Target: Gamma-glutamylcyclotransferase family protein, from Chloroflexineae: MRPFFVYGTLKRGQSNYARLLAGQTVSETPAWLPGAALYTAGPYPFLVRAVDLVPPGSTVFGELMEVAPAQYQPVLALLDELEDFMPGRAGNLYERVVITVQTATGPREAWVYVAGAGAEEAIRQGRLRFIAGGVW
Starting binder: LSEEVKEEARKLVEELAKKYKLDQPVSPEEAKKIRMAVREDIDKALSDPLVIMETLYILKKRFPGIFIQAD

Every structure and every binding effect described here is computed, not measured.

## Step 1: D48P

D48 sits in the binder's loop just before helix 3. What happens when this acidic residue becomes proline, which is rigid and uncharged?

Prediction: D48P is strongly deleterious, and the starting design remains the running best. In that design, D48 forms a salt bridge with the target's R127. The model finds no reliable placement for the mutated binder, so no new contact can be read at P48. A likely reason is the lost charge: proline has nothing to offer a positively charged arginine.

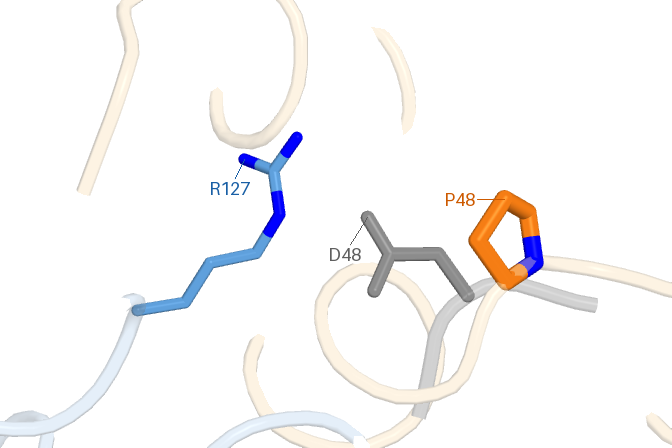
Close-up of D48P, with the old side chain gray, the new one orange and the target's R127 blue. Only one of the repeated predictions is pictured each time, with dashes for its possible hydrogen bonds; the text goes by what most predictions agree on, which may be fewer bonds.

## Step 2: R35S + F67V

One mutation falls in the binder's helix 2, where R35 becomes a short, neutral serine. The other trims F67, in the loop after helix 3, to valine. How does the pair fare?

Prediction: computed binding goes down by a large margin, and the running best is unchanged. Before the mutations, R35 packs against the target's E81 and forms a salt bridge with it, while F67 only grazes the same residue. Neither replacement has a dependable modelled position. Serine cannot replace arginine's positive charge, which probably matters beside an acid, but the step does not separate the two mutations.

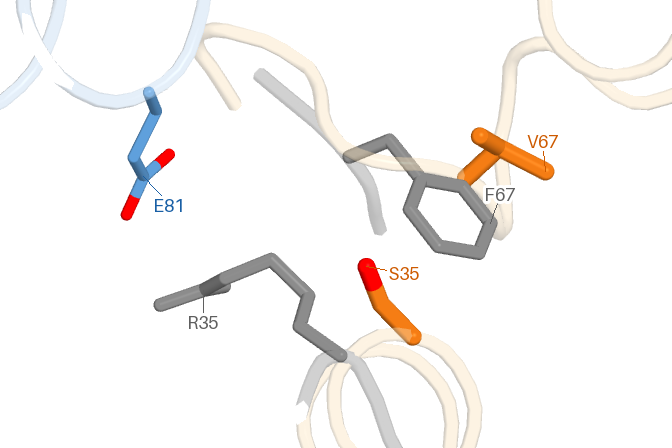
Close-up of R35S and F67V near the target's E81.

## Step 3: L1K + F67K

Two hydrophobic residues in binder loops, L1 at the very start of the chain and F67 after helix 3, both become lysine. Does added positive charge help?

Prediction: the calculation disfavors the pair, and the running best stays as it is. L1 originally rests against the target's A41, and F67 lightly touches E81. With both lysines in place, the complex has no trustworthy pose. Lysine is a poor match for a small nonpolar residue such as A41, which may explain part of the loss. At position 67 a lysine could in principle attract E81, yet no such benefit shows, and the two effects cannot be told apart.

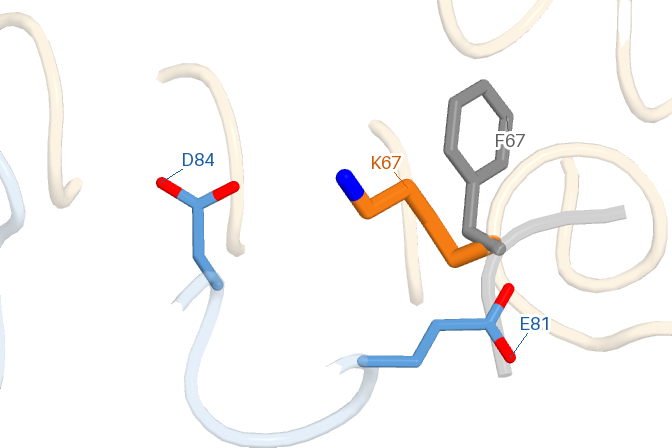
Close-up of F67K with the target's E81 and D84.

## Step 4: M53I

M53 lies in the binder's helix 3. Isoleucine is also hydrophobic and similar in size, but it is branched close to the backbone. Is the swap tolerated?

Prediction: M53I is deleterious, so M53 stays in the running best. The methionine packs on the target's Y44, F46 and L93, and its backbone hydrogen-bonds to Y44. For the isoleucine version the model gives no pose firm enough to show which of these contacts survive. Since hydrophobicity hardly changes, the likelier problem is shape: a stiffer, branched side chain may not fill the space that a flexible methionine does.

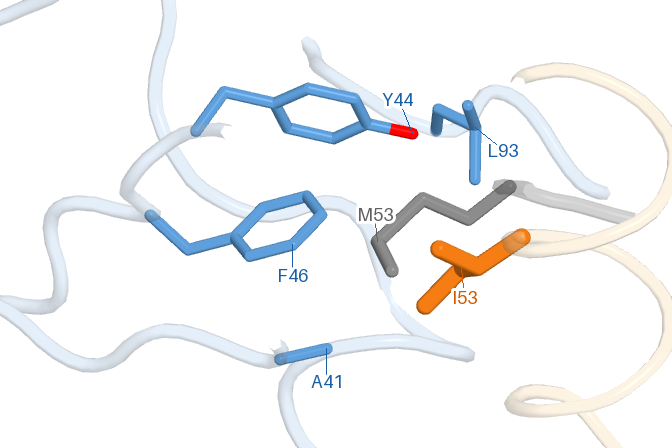
Close-up of M53I with the target's A41, Y44, F46 and L93.

## Step 5: L1M

Position 1 comes up again, this time with one hydrophobic residue replacing another: leucine becomes methionine. Does so mild a mutation matter?

Prediction: L1M is predicted to bind far better and becomes the running best. The contacts scarcely account for the size of this gain. M1 packs on the target's A41, just as L1 does, and elsewhere the binder's A70 loses its packing on L78. What can be said is that methionine keeps the nonpolar character that suits A41; the rest of the improvement is unexplained.

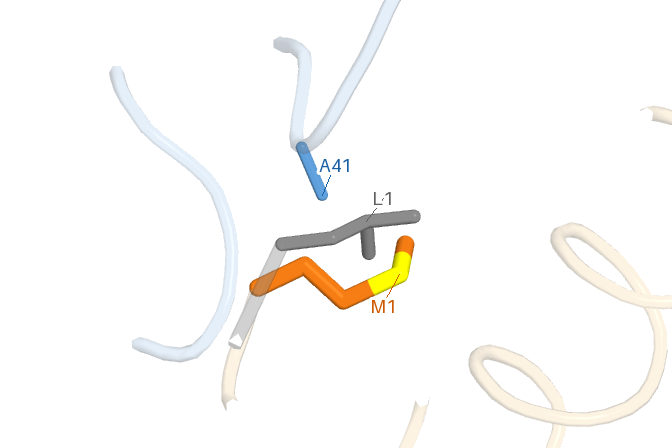
Close-up of L1M with the target's A41.

## Step 6: Y57A

On the running best, which now carries M1, Y57 in helix 3 is cut back to alanine. How much does the aromatic ring contribute?

Prediction: a loss is predicted, and Y57 is kept. The tyrosine packs against the target's P43 and Y44; the alanine still reaches both, but only lightly. The loss is plausibly one of size, because alanine has no ring and covers much less of the nonpolar surface offered by P43 and Y44.

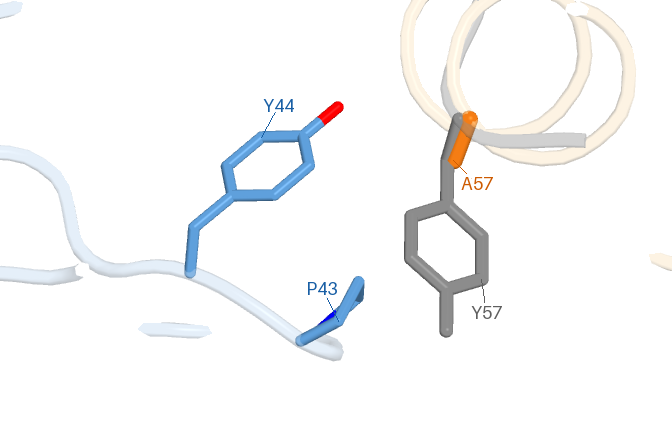
Close-up of Y57A with the target's P43 and Y44.

## Step 7: R35K + D48S

This step keeps the positive charge at position 35, exchanging arginine for lysine, and removes the negative charge at position 48, exchanging aspartate for serine. Is the charge at 35 enough?

Prediction: the pair is predicted to bind far worse, and neither mutation is carried forward. In the running best, R35 pairs with the target's E81 and D48 pairs with R127. The modelled complex is too uncertain to show what K35 and S48 do. Serine is polar but cannot form a salt bridge with R127, which fits the loss. Whether lysine at 35 also does harm remains open.

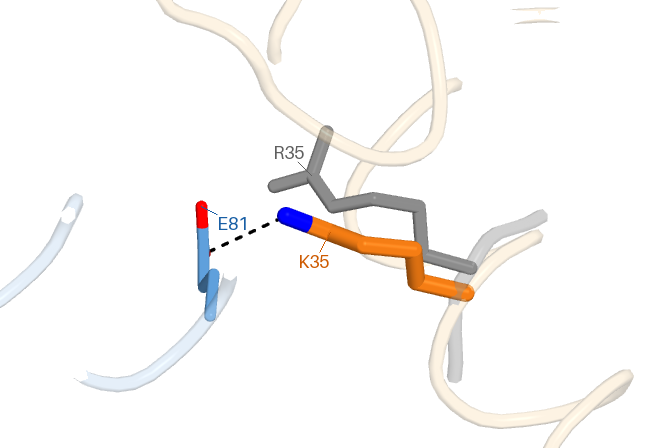
Close-up of R35K with the target's E81.

## Step 8: R39W + L50I

R39 in helix 2 becomes tryptophan, large and aromatic, while L50 near the start of helix 3 becomes isoleucine. Can bulk stand in for charge?

Prediction: this is a large predicted loss, and the running best holds. R39 has a busy role: a salt bridge with the target's D84, packing on D84 and R89, and a side-chain hydrogen bond to the backbone of G91, all despite the like charge of R89 nearby. L50 packs on A122, R127 and L128. The new side chains have no confident placement. Tryptophan carries no charge to pair with D84, a probable part of the cost, though L50I may contribute too.

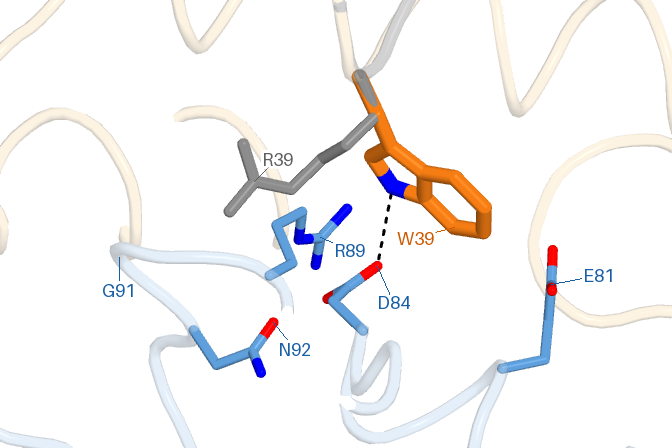
Close-up of R39W with the target's E81, D84, R89, G91 and N92.

## Step 9: D48N + I68V

Asparagine is nearly the same size as aspartate but neutral. It enters at position 48 while I68, in the loop after helix 3, loses one carbon to become valine. Does either subtle change matter?

Prediction: the combination is strongly disfavored by the calculation, and the running best does not change. D48 holds its salt bridge with the target's R127, and I68 packs on R19. Once mutated, the complex has no pose worth interpreting. Asparagine preserves size but not charge, so the missing salt bridge is a reasonable suspect. The smaller valine cannot be cleared of blame.

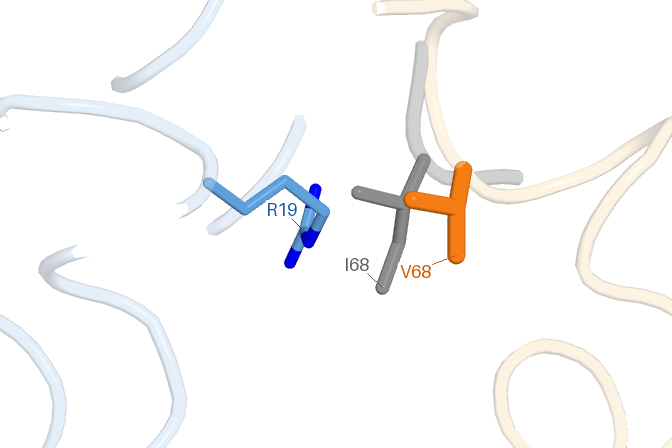
Close-up of I68V with the target's R19.

## Step 10: M53V + K60F

Both mutations are in helix 3. M53 becomes the shorter, branched valine, and K60 becomes phenylalanine, trading a charged chain for a ring. What follows?

Prediction: computed binding drops sharply, and both original residues stay. M53 packs on the target's A41, Y44, F46 and L93, with its backbone hydrogen-bonded to Y44. K60 packs on L82 and hydrogen-bonds through its side chain to that residue's backbone. No reliable new contacts can be assigned. Valine is smaller than methionine, and phenylalanine cannot make a side-chain hydrogen bond of that kind, so either mutation could be costly.

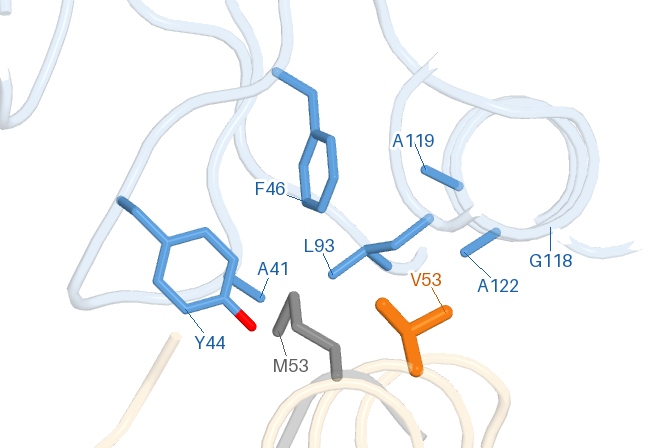
Close-up of M53V with the target's A41, Y44, F46, L93, G118, A119 and A122.

## Step 11: R35Y + R39E

Both helix 2 arginines change at once. R35 becomes tyrosine, which is neutral and aromatic, and R39 becomes glutamate, which reverses its charge. Can the target accept this?

Prediction: the double mutation is highly deleterious in the calculation, and both arginines remain. They make salt bridges with acids on the target, R35 with E81 and R39 with D84, and R39 also reaches the backbone of G91. The model cannot place the altered helix with confidence. Glutamate near D84 would set like charges against each other, and tyrosine has no positive charge for E81. The individual shares of the loss are unknown.

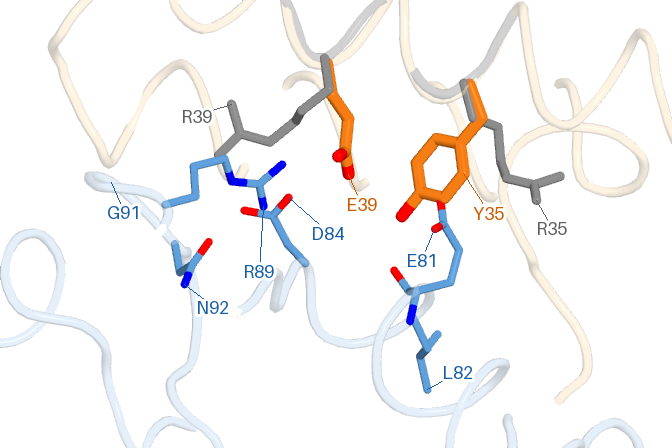
Close-up of R35Y and R39E laid onto the earlier design's pose, with the target's E81, L82, D84, R89, G91 and N92.

## Step 12: V51T + A70V

V51 in helix 3 becomes the more polar threonine, and A70, next to last in the chain, grows into valine. What does the pair do?

Prediction: the pair is predicted to be beneficial, and both mutations enter the running best. Position 51 has no steady contact with the target before or after. At position 70, alanine's faint touch on L78 gives way to valine's faint touches on N16, R19 and L82. Nearby, I68 moves its packing from R19 to L78 and E81, and the backbone of Q69 gains a hydrogen bond to R19. Packing of M1 on A41 and of K60 on L82 is lost. Perhaps the larger valine helps the chain's end settle, but the contacts do not show which mutation earns the gain.

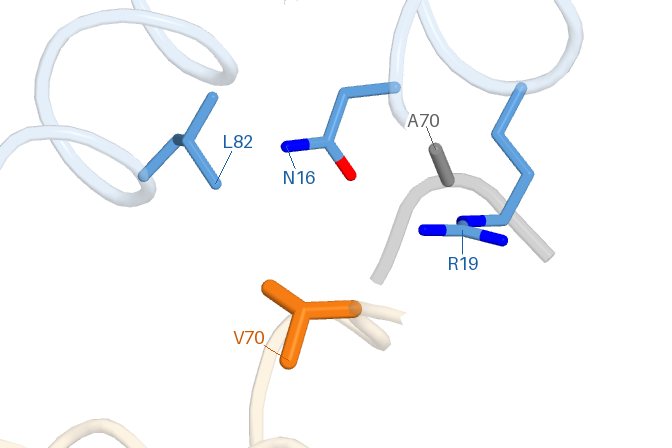
Close-up of A70V, with the old binder laid onto the new pose and the target's N16, R19 and L82 shown.

## Step 13: Q69I

The running best now has M1, T51 and V70. Q69, in the same end loop, changes from polar glutamine to hydrophobic isoleucine. Is more nonpolar surface welcome here?

Prediction: Q69I is predicted to bind worse and is not kept. Q69 packs on the target's R19 and hydrogen-bonds to it through its backbone. I69 makes only glancing contact with N16, R19 and L82. The change spreads to its neighbors: I68 no longer packs on L78, and D71 loses its salt bridge with R19. An isoleucine is probably a less comfortable partner than glutamine for a charged arginine.

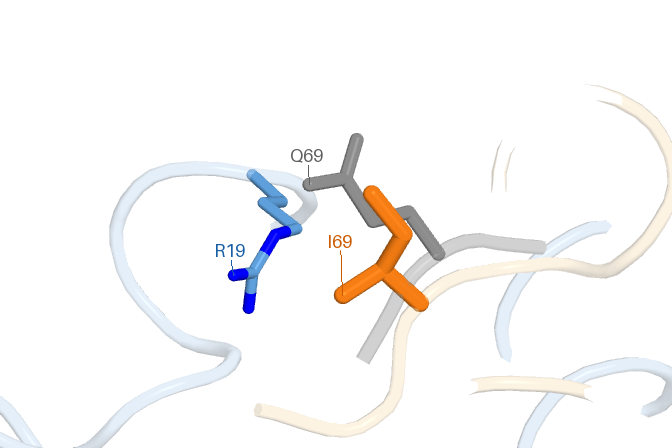
Close-up of Q69I with the target's R19.

## Step 14: Q69I + D71A

The same isoleucine is tried at position 69, now with the chain's last residue, D71, changed to alanine. Does removing the acid alter the picture?

Prediction: this version too is disfavored by the calculation, and the running best keeps Q69 and D71. I69 now packs on the target's L78, but I68 loses its own packing on L78 and E81. D71 had packed on S15 and formed a salt bridge with R19; A71 has no steady contact. Alanine has no charge to offer R19, so a loss there is understandable, although Q69I is unfavorable even without it.

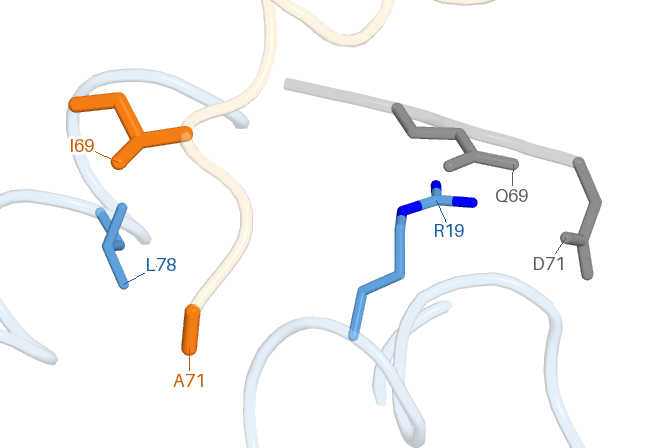
Close-up of Q69I and D71A, with the old binder laid onto the new pose and the target's R19 and L78 shown.

## Step 15: L56A + K60L

In helix 3, L56 shrinks to alanine and K60 becomes leucine, which is nonpolar. Which matters more, bulk at 56 or polarity at 60?

Prediction: together they produce a large predicted loss, and the running best stands, but the step cannot rank the two. L56 packs on the target's D84 and L93, and K60's side chain hydrogen-bonds to the backbone of L82. Neither new residue has a trustworthy position. Alanine covers less surface than leucine, and leucine cannot form K60's hydrogen bond, so both mutations plausibly remove something useful.

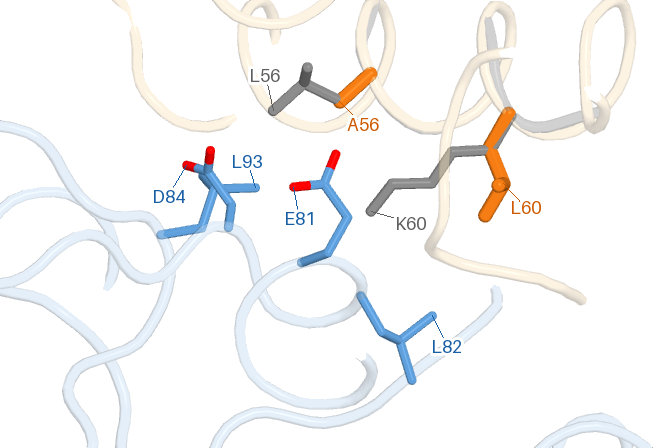
Close-up of L56A and K60L laid onto the earlier design's pose, with the target's E81, L82, D84 and L93.

## Step 16: P49A + K60R

P49, at the start of helix 3, becomes alanine. Farther along the helix, K60 becomes arginine, keeping its positive charge. What is the combined effect?

Prediction: computed binding goes up, and both mutations join the running best. A49 packs on the target's G118 as P49 did. R60 hydrogen-bonds through its side chain to the backbones of both E81 and L82, where K60 reached only L82, and it also packs on L82. I52 gains packing on L93, while R35 loses some packing on E81. Arginine's larger polar group may well suit this spot, but P49A could share the credit.

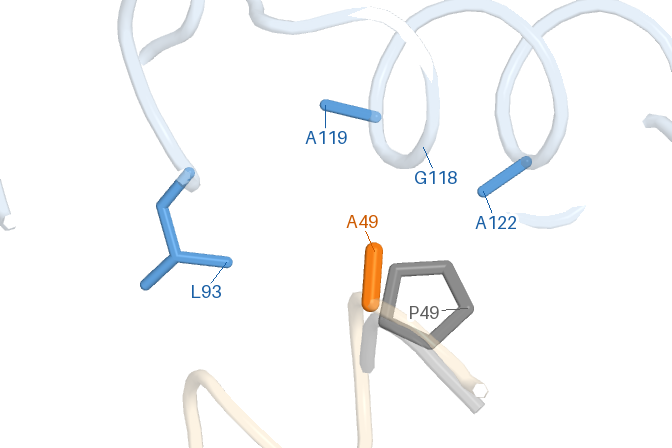
Close-up of P49A with the target's L93, G118, A119 and A122.

## Step 17: V5D + A49L

V5 in helix 1 becomes aspartate, and the new alanine at position 49 becomes the much larger leucine. Does the running best gain from either?

Prediction: the pair is predicted to be far worse, and the running best is unchanged. V5 merely brushes the target's R127, and D5 makes no steady contact despite its opposite charge. L49 packs on A119 instead of G118. R35 and R39 gain packing on E81 and D84, but L50 loses A122 and L128, and I52 loses L93. The bulkier leucine may push these neighbors out of place, though V5D could also contribute.

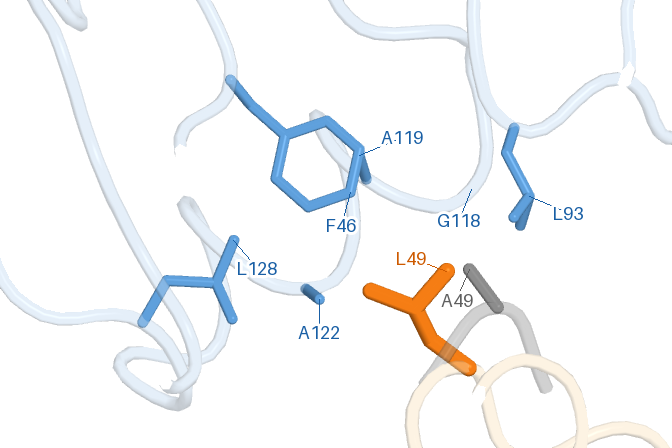
Close-up of A49L with the target's F46, L93, G118, A119, A122 and L128.

The overall best is the running best from step 16, carrying L1M, V51T, A70V, P49A and K60R. It is predicted to bind far better than the starting design.

Final binder: MSEEVKEEARKLVEELAKKYKLDQPVSPEEAKKIRMAVREDIDKALSDALTIMETLYILRKRFPGIFIQVD

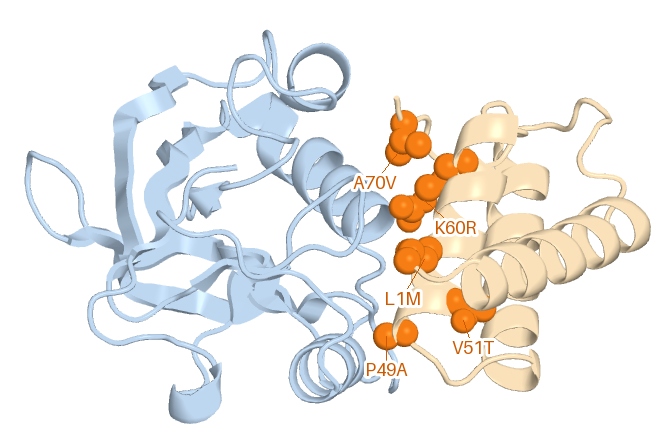
The whole final complex, with the target pale blue, the binder pale orange and the side chains that differ from the start shown as orange spheres.

## What this target wants from a binder

The predictions favor matching charges around the edge of the contact. An acid at position 48 faces the target's R127: D48P is harmful alone, and the neutral serine and asparagine versions also fail, though alongside other mutations. Arginines at 35 and 39 face E81 and D84. Every replacement tried there fares badly, but always in a pair, so their separate worth is less certain. At position 60, a long, positively charged side chain that can hydrogen-bond to the target's backbone looks best; arginine appears in a favored pair, while phenylalanine and leucine appear in disfavored ones.

Helix 3 also needs well-shaped nonpolar surface. M53 and Y57 are each supported by a single mutation that weakens predicted binding: a branched side chain does not replace the methionine, nor does a small one replace the tyrosine. L50, I52 and L56 make similar contacts, with less direct evidence. Position 49, against G118, seems to call for something compact, since alanine sits in a favored pair and leucine in a disfavored one.

At the chain's ends, methionine is favored at position 1, and Q69 is better left polar beside R19. D71 offers that arginine a charge partner, though its value is not isolated. The main things to avoid are removing or reversing a paired charge, putting nonpolar residues where a hydrogen bond is made, and adding bulk where the fit is already close.